The target is a transcriptional repressor from Bradyrhizobium.

Target sequence: MSDDELRNILIDFGIRPTRQRVSLIDLLLESERRPATIKSVVKHVQDNRRPISRATVRKSLRAFERSGLMSSCVAMGSRETCFTLNQLPANGSKADGR

Starting minibinder sequence: SRIIEAAFRVIREQDPEVDLDDIDSMRILRSPRAAYVFLRRRSDGSSLLVRISRERGEYRASLRRLSQ

The predicted pose of the binder on its target:
């Protein structure tokens, strides 16, 4: 996705579109992954060589949560907060093909 | 879903060469201002992005092809 489109998504959620937030949401939107802890997001950022510090990841995920772009929860039997994008997957071939 | 049906309508209107049977996954992201529909094409792995909003009582939509 282009940086302008990513910025527009953040703006539509009322989030200031900093470079680090744009880079982070780019990575999160490409993943159809389930809930993730801050630690796992930091690892994913590092694995994809994005220049985003752990502190920036934490701040950005909280901003995304406050805006409604993401939700958080505490998994059963865990003390760690998990974050998920507030998106609804659809069954691909059945939904598009009718 | 009404959002998916609207996205298909936008694609038929704005890019009728897209084969809707070629769409193999969809994700919906709803913001206060707009719904974003990400659609992936099976044939080449490319994606489409449909943004749907209602502004001043008017339906507005845009379609964009995304590269891999």
């Amino acid at each position: 996705m282009s940086d302008d489109e990513l910025r527009n998504i953040l703006i539509d959620f009322g989030i200031r579109p900093t470079r680090q937030r744009v880079s982070l949401i780019d990575l999160l939107l490409e993943s159809e992954r389930r809930p993730a802890t801050i630690k796992s997001v930091v690892k994913h950022v590092q694995d994809n060589r994005r220049p985003i510090s752990r502190a920036t990841v934490r701040k950005s995920l909280r901003a995304f949560e406050r805006s409604g772009l993401m939700s958080s929860c505490v998994a059963m039997g865990s003390r760690e907060t998990c974050f998920t994008l507030n998106q609804l997957p659809a069954n691909g071939s059945k939904a598009d093909g009718r | 879903s009404r959002i998916i049906e609207a996205a298909f309508r936008v694609i038929r209107e704005q890019d009728p060469e897209v084969d809707l049977d070629d769409i193999d996954s969809m994700r919906i992201l709803r913001s206060p201002r707009a719904a974003y529909v990400f659609l992936r094409r099976r044939s080449d792995g490319s994606s489409l992005l449909v943004r749907i909003s209602r502004e001043r009582g008017e339906y507005r939509a845009s379609l964009r092809r995304l590269s891999q």

All structures and outcomes here are computed predictions, not measurements, and real binding may differ.

## Round 1: R27→S and S31→N

What happens when the binder's first strand takes R27→S and S31→N?

The variant is predicted to bind worse than the starting design, which remains the current lead. Binder R27 originally rests against target Q87, and binder S31 against target D12 and F13. The variant cannot be placed reliably on the target, and neither substitution can be blamed alone.

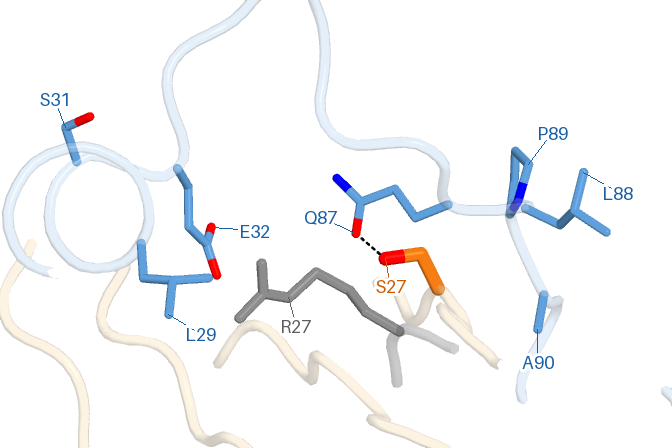
R27→S is shown near target L29, E32 and Q87, with the old side chain gray, the new one orange and target residues blue. These views use one predicted model apiece and draw its polar contacts as dashes; the text goes by what most predictions agree on, which may be fewer bonds.

## Round 2: L29→W

How does L29→W, in the same binder strand, fare?

It is predicted to bind far worse and is dropped. Binder L29 sits against target F13, L69 and Q87, a largely hydrophobic patch. No dependable pose emerges with tryptophan, whose large ring may not fit there.

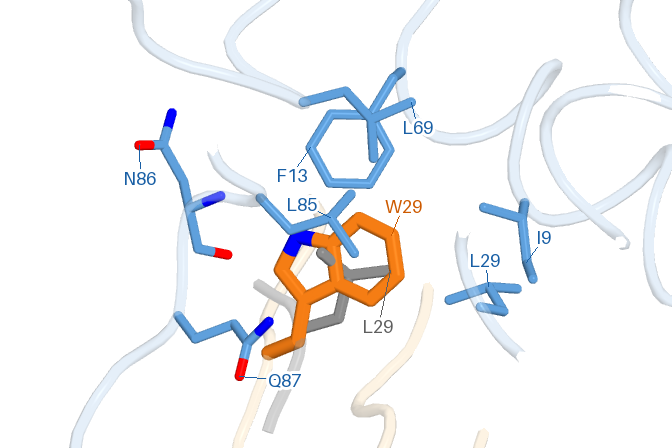
Binder L29→W is shown among target F13, L69 and Q87.

## Round 3: I23→V

Does shortening a first-strand side chain with I23→V matter?

Predicted binding is about the same, so the current lead stays. Binder I23 only grazes target G92. With valine the pose shifts and the position has no lasting contact, suggesting that this touch contributes little.

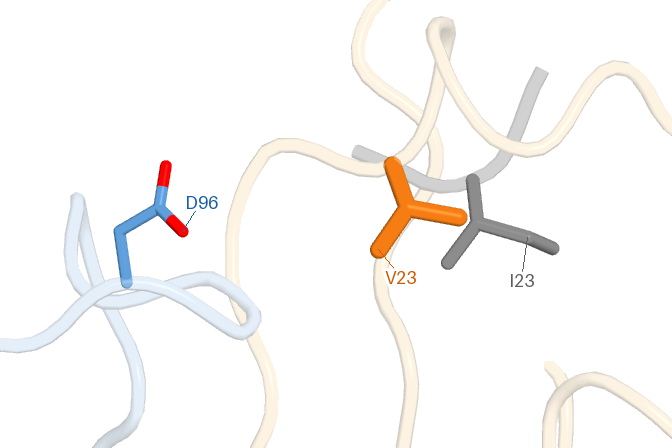
I23→V is shown near target D96.

## Round 4: D22→E

What does D22→E do in a binder loop?

It leaves predicted binding essentially unchanged and is not kept. Neither residue holds a contact with the target, and both are negatively charged, so the interface probably sees little difference.

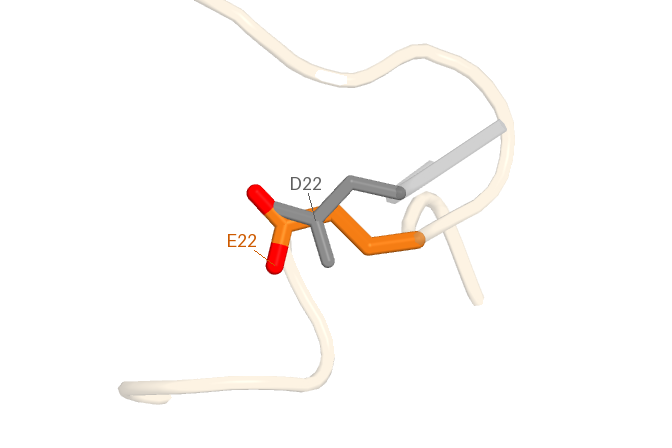
D22→E is shown with no target residue close enough to draw.

## Round 5: M26→D

What follows when M26→D puts an acid in the binder's first strand?

The design is predicted to bind better and becomes the current lead. Binder M26 lies against target G92 and shares a backbone hydrogen bond with target A90. Aspartate keeps that bond and adds a salt bridge to target R33, a charge pairing that plausibly explains the gain.

The pose also shifts. Binder R27 reaches target L29 and binder S31 hydrogen-bonds to the backbone of target D12, while binder L29 leaves target F13 and L69.

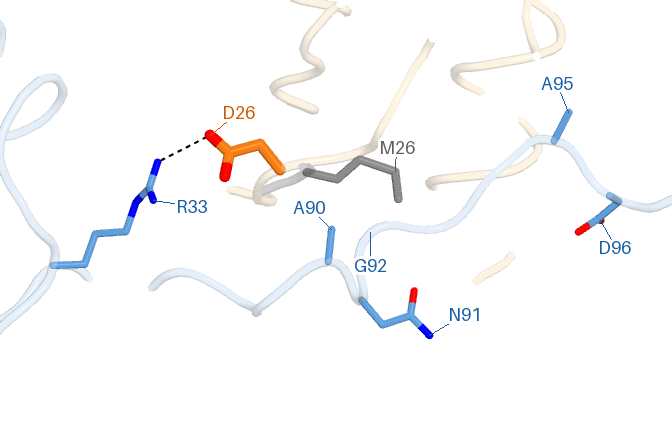
M26→D is shown with target R33, A90 and G92.

## Round 6: R33→V and R65→H

How does the binder respond to R33→V in a loop and R65→H in its fourth strand?

Together they are predicted to bind better, and both carry forward. Binder V33 leans on target D12 as the arginine did, while position 65 has no stable contact before or after. Binder S31 loses its hydrogen bond to the backbone of target D12. These contacts do not explain the gain, and neither substitution is tested alone.

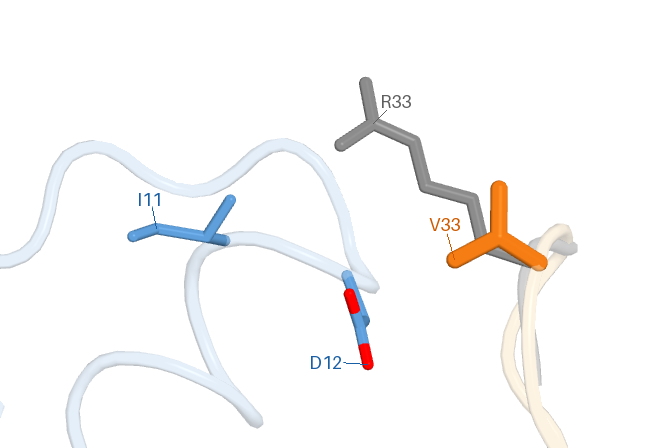
Binder R33→V is shown beside target I11 and D12.

## Round 7: D21→M and Y36→F

What comes of pairing D21→M in a loop with Y36→F in the second strand?

This pair is predicted to bind far worse and is discarded. In the current lead, binder D21 forms a salt bridge with target K94. Binder Y36 lies against target I9 and D12, hydrogen-bonding to D12 and the backbone of target N8. The variant has no trustworthy pose. Methionine lacks the charge and phenylalanine the hydroxyl, so either loss, or both, could be responsible.

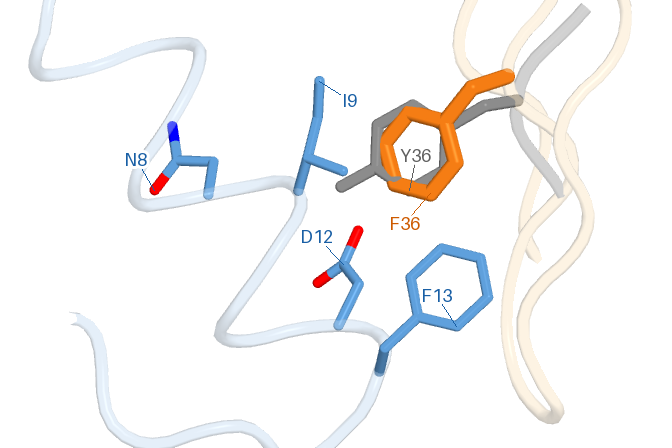
Y36→F is shown with target N8, I9, D12 and F13.

## Round 8: P32→I and R51→E

What is the effect of P32→I in a loop with R51→E in the third strand?

Predicted binding is far worse, and the current lead stands. Binder P32 rests on target F13, and binder R51 makes a salt bridge with target D12. The variant's placement is uncertain. Glutamate may be repelled by target D12, and losing proline may loosen the loop, but the two effects cannot be separated.

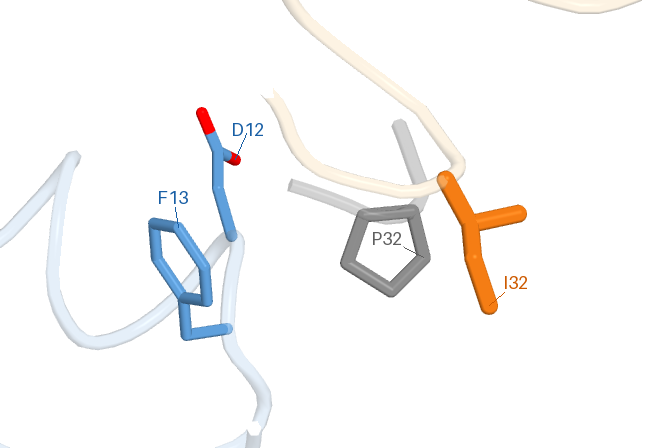
P32→I is shown near target D12 and F13, with the variant laid onto the earlier design's pose.

## Round 9: D24→A

Does trimming the first strand with D24→A change anything?

The alanine variant is predicted to bind worse and is set aside. Binder D24 touches target G92 and S93, whereas alanine keeps no contact, and binder F8 also loses target A95. A longer, polar side chain may better suit this stretch of the target.

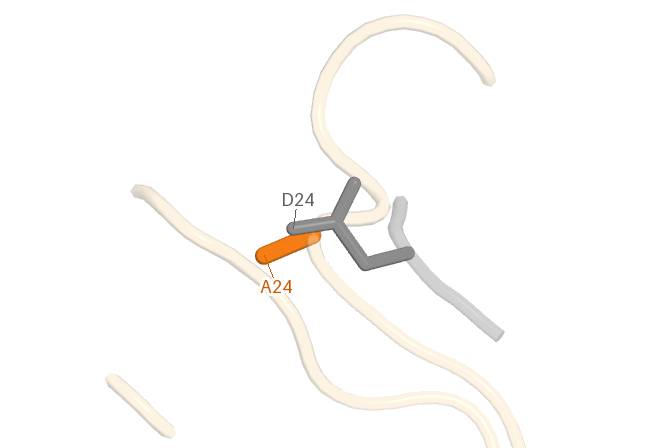
D24→A is shown with the old binder laid onto the new pose and no target residue near enough to draw.

## Round 10: R30→N

How does the first-strand substitution R30→N compare with the current lead?

It is predicted to bind about as well and is not adopted. Asparagine meets target L88 just as arginine does. Binder R27 trades its packing against target Q87 for a hydrogen bond to the backbone of target E32, and binder L29 regains target F13, with no evident net benefit.

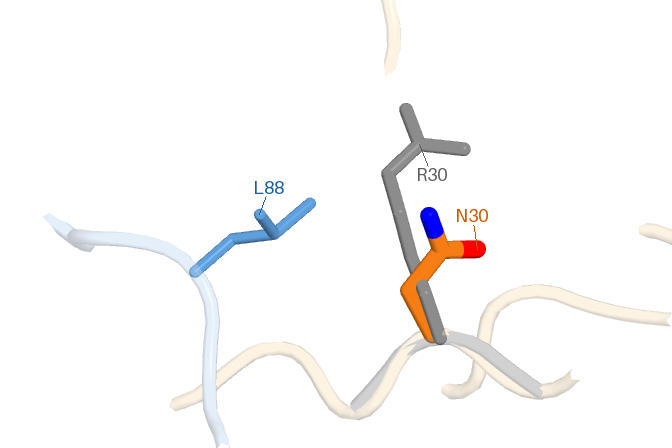
R30→N is shown beside target L88.

## Round 11: R30→Q

What about R30→Q at the same position?

With glutamine the design is predicted to bind better, and it becomes the current lead. Arginine lies against target L88, while glutamine only brushes target F13 and L88, so the contacts leave the gain unexplained. Removing the positive charge is unlikely to be the whole reason, since asparagine does that too.

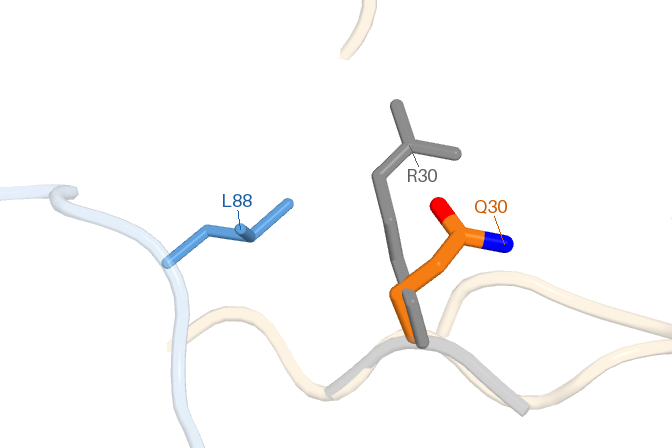
R30→Q is shown beside target L88.

## Round 12: I23→N and L29→I

What do I23→N and L29→I do together in the binder's first strand?

The result is predicted to bind far worse, so neither is kept. Position 23 loses a faint contact with target K94. In a shifted pose, binder I29 keeps leucine's contact with target Q87 and adds target F13, binder D26 settles against target A90, and binder F38 meets target L29. These added contacts do not account for the decline, which could come from either substitution.

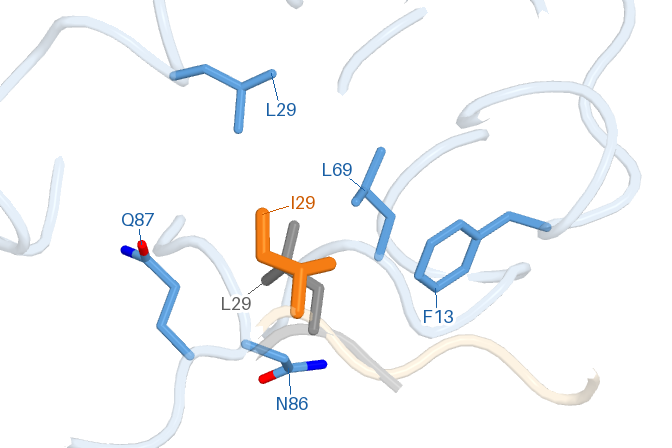
Binder L29→I is shown with target F13, L69 and Q87.

## Round 13: I23→V and L49→I

How does I23→V fare when joined by L49→I in the third strand?

The combination is predicted to bind worse and is dropped. Valine loses the light touch on target K94, while binder I49 sits closer against target M1 than leucine does. Binder I28 stops packing against target L88, although binder I4 and D26 gain contacts with target A90, and binder F38 with target L29. Since I23→V alone makes little difference in round 3, L49→I is the likelier cause, though that test uses an earlier lead.

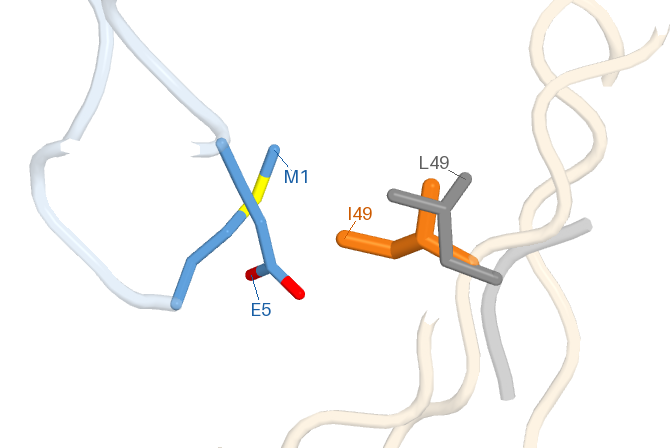
L49→I is shown near target M1 and E5.

## Round 14: S25→V and R64→K

What happens with S25→V in the first strand and R64→K in the fourth?

The pair is predicted to bind better, and both enter the current lead. Binder S25 skims target A90 through S93, whereas valine settles against A90. Binder K64 still touches target E5 but lacks arginine's salt bridge, and binder L29 loses target Q87. Valine's hydrophobic contact and preference for strands may help, but its share of the gain is not isolated.

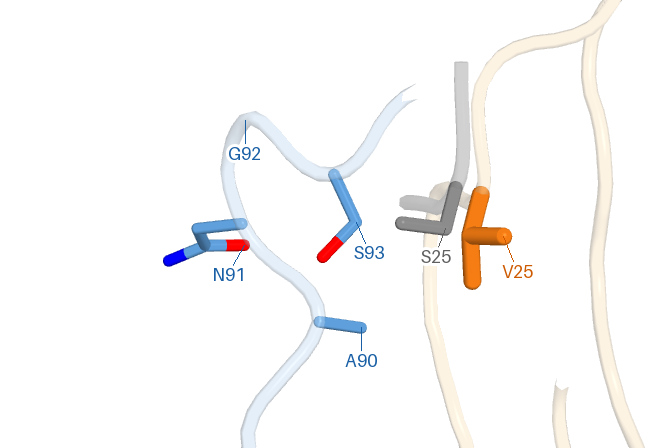
S25→V is shown alongside target A90, N91, G92 and S93.

## Round 15: I23→F and P32→S

Where do I23→F in the first strand and P32→S in a loop leave the design?

It is predicted to bind far worse, and the current lead is retained. Phenylalanine loses isoleucine's slight contact with target K94. Serine gives up proline's contact with target F13 and only grazes target D12. Both variants that replace binder P32 fare badly, hinting that its rigid, nonpolar ring matters, though each carries a second substitution.

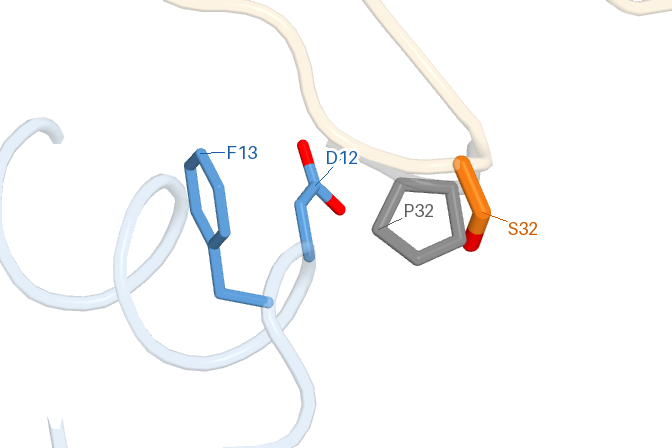
P32→S is shown with target D12 and F13.

## Round 16: D24→E and R27→L

How does the first strand take D24→E with R27→L?

Predicted binding hardly changes, and neither carries forward. Position 24 stays acidic but loses a marginal contact with target K94. Binder R27 hydrogen-bonds to target Q87 and the backbone of target L29, yet lies near the like charge of target R33. Leucine instead nestles against target R33, L85 and Q87, and binder L29 regains target Q87. New packing and less repulsion may offset the lost hydrogen bonds.

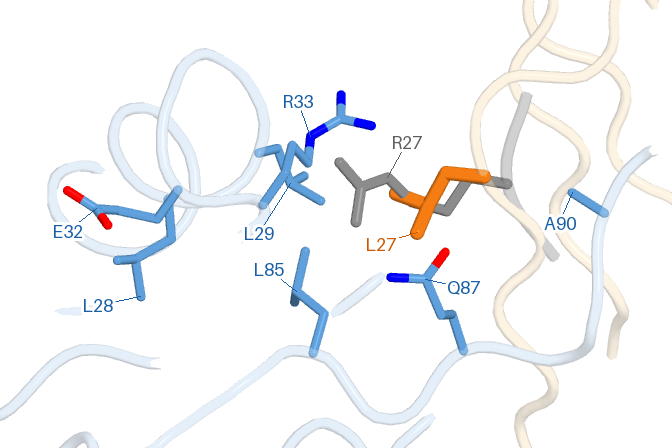
R27→L is shown among target L29, R33, L85 and Q87.

## Round 17: Y36→N

What does Y36→N do in the binder's second strand?

This variant is predicted to bind far worse and is not kept. Asparagine still hydrogen-bonds to target D12, but loses tyrosine's packing against target I9 and D12 and its bond to the backbone of target N8.

Elsewhere, binder I28, P32 and K64 lose their packing with target A90, F13 and E5, respectively, while binder F38 gains target I9 and binder L66 gains target E5. The bond to target D12 is apparently not enough without tyrosine's ring and reach.

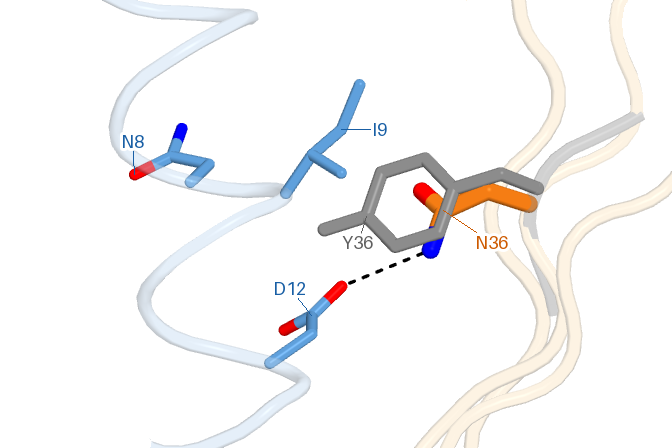
Y36→N is shown with target N8, I9 and D12.

## What the predictions favor

The best design is the lead from round 14, carrying S25→V, M26→D, R30→Q, R33→V, R64→K and R65→H. It is predicted to bind far better than the start, and its interface is modelled with confidence.

Final sequence: SRIIEAAFRVIREQDPEVDLDDIDVDRILQSPVAAYVFLRRRSDGSSLLVRISRERGEYRASLKHLSQ

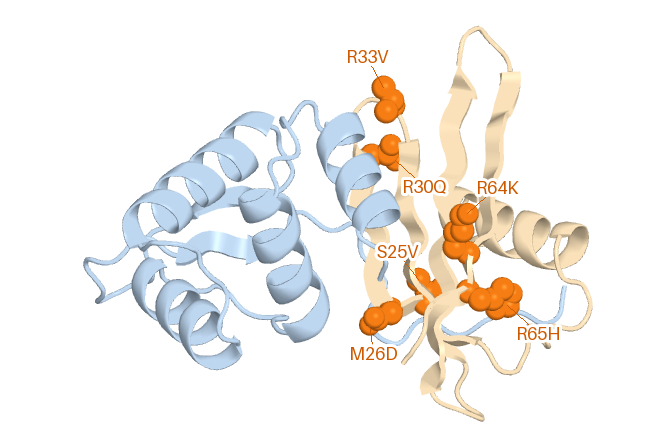
The final complex is shown with the target pale blue, the binder pale orange and the side chains that differ from the start as orange spheres.

Along the target's Q87 to A90 loop, the predictions favor a binder strand with hydrophobic V25 and I28 against target A90, and a backbone hydrogen bond from I28 to target L88. Single substitutions support aspartate at binder position 26, facing target R33, and glutamine at 30. Position 27 appears to accept arginine or leucine.

At the target's helix from E5 to F13, they favor tyrosine at binder position 36, offering both a ring and a hydroxyl. With less certainty, they favor proline at 32 against target F13 and a positive charge at 51 opposite target D12. Binder S31 and V33 also flank target D12, binder K64 meets target E5, and the binder's hydrophobic F38 and L66 cover target M1.

In the binder, the predictions argue against tryptophan at 29, alanine at 24 and asparagine at 36. Paired substitutions also suggest caution about removing the acid at 21, reversing the charge at 51, or placing asparagine or phenylalanine at 23.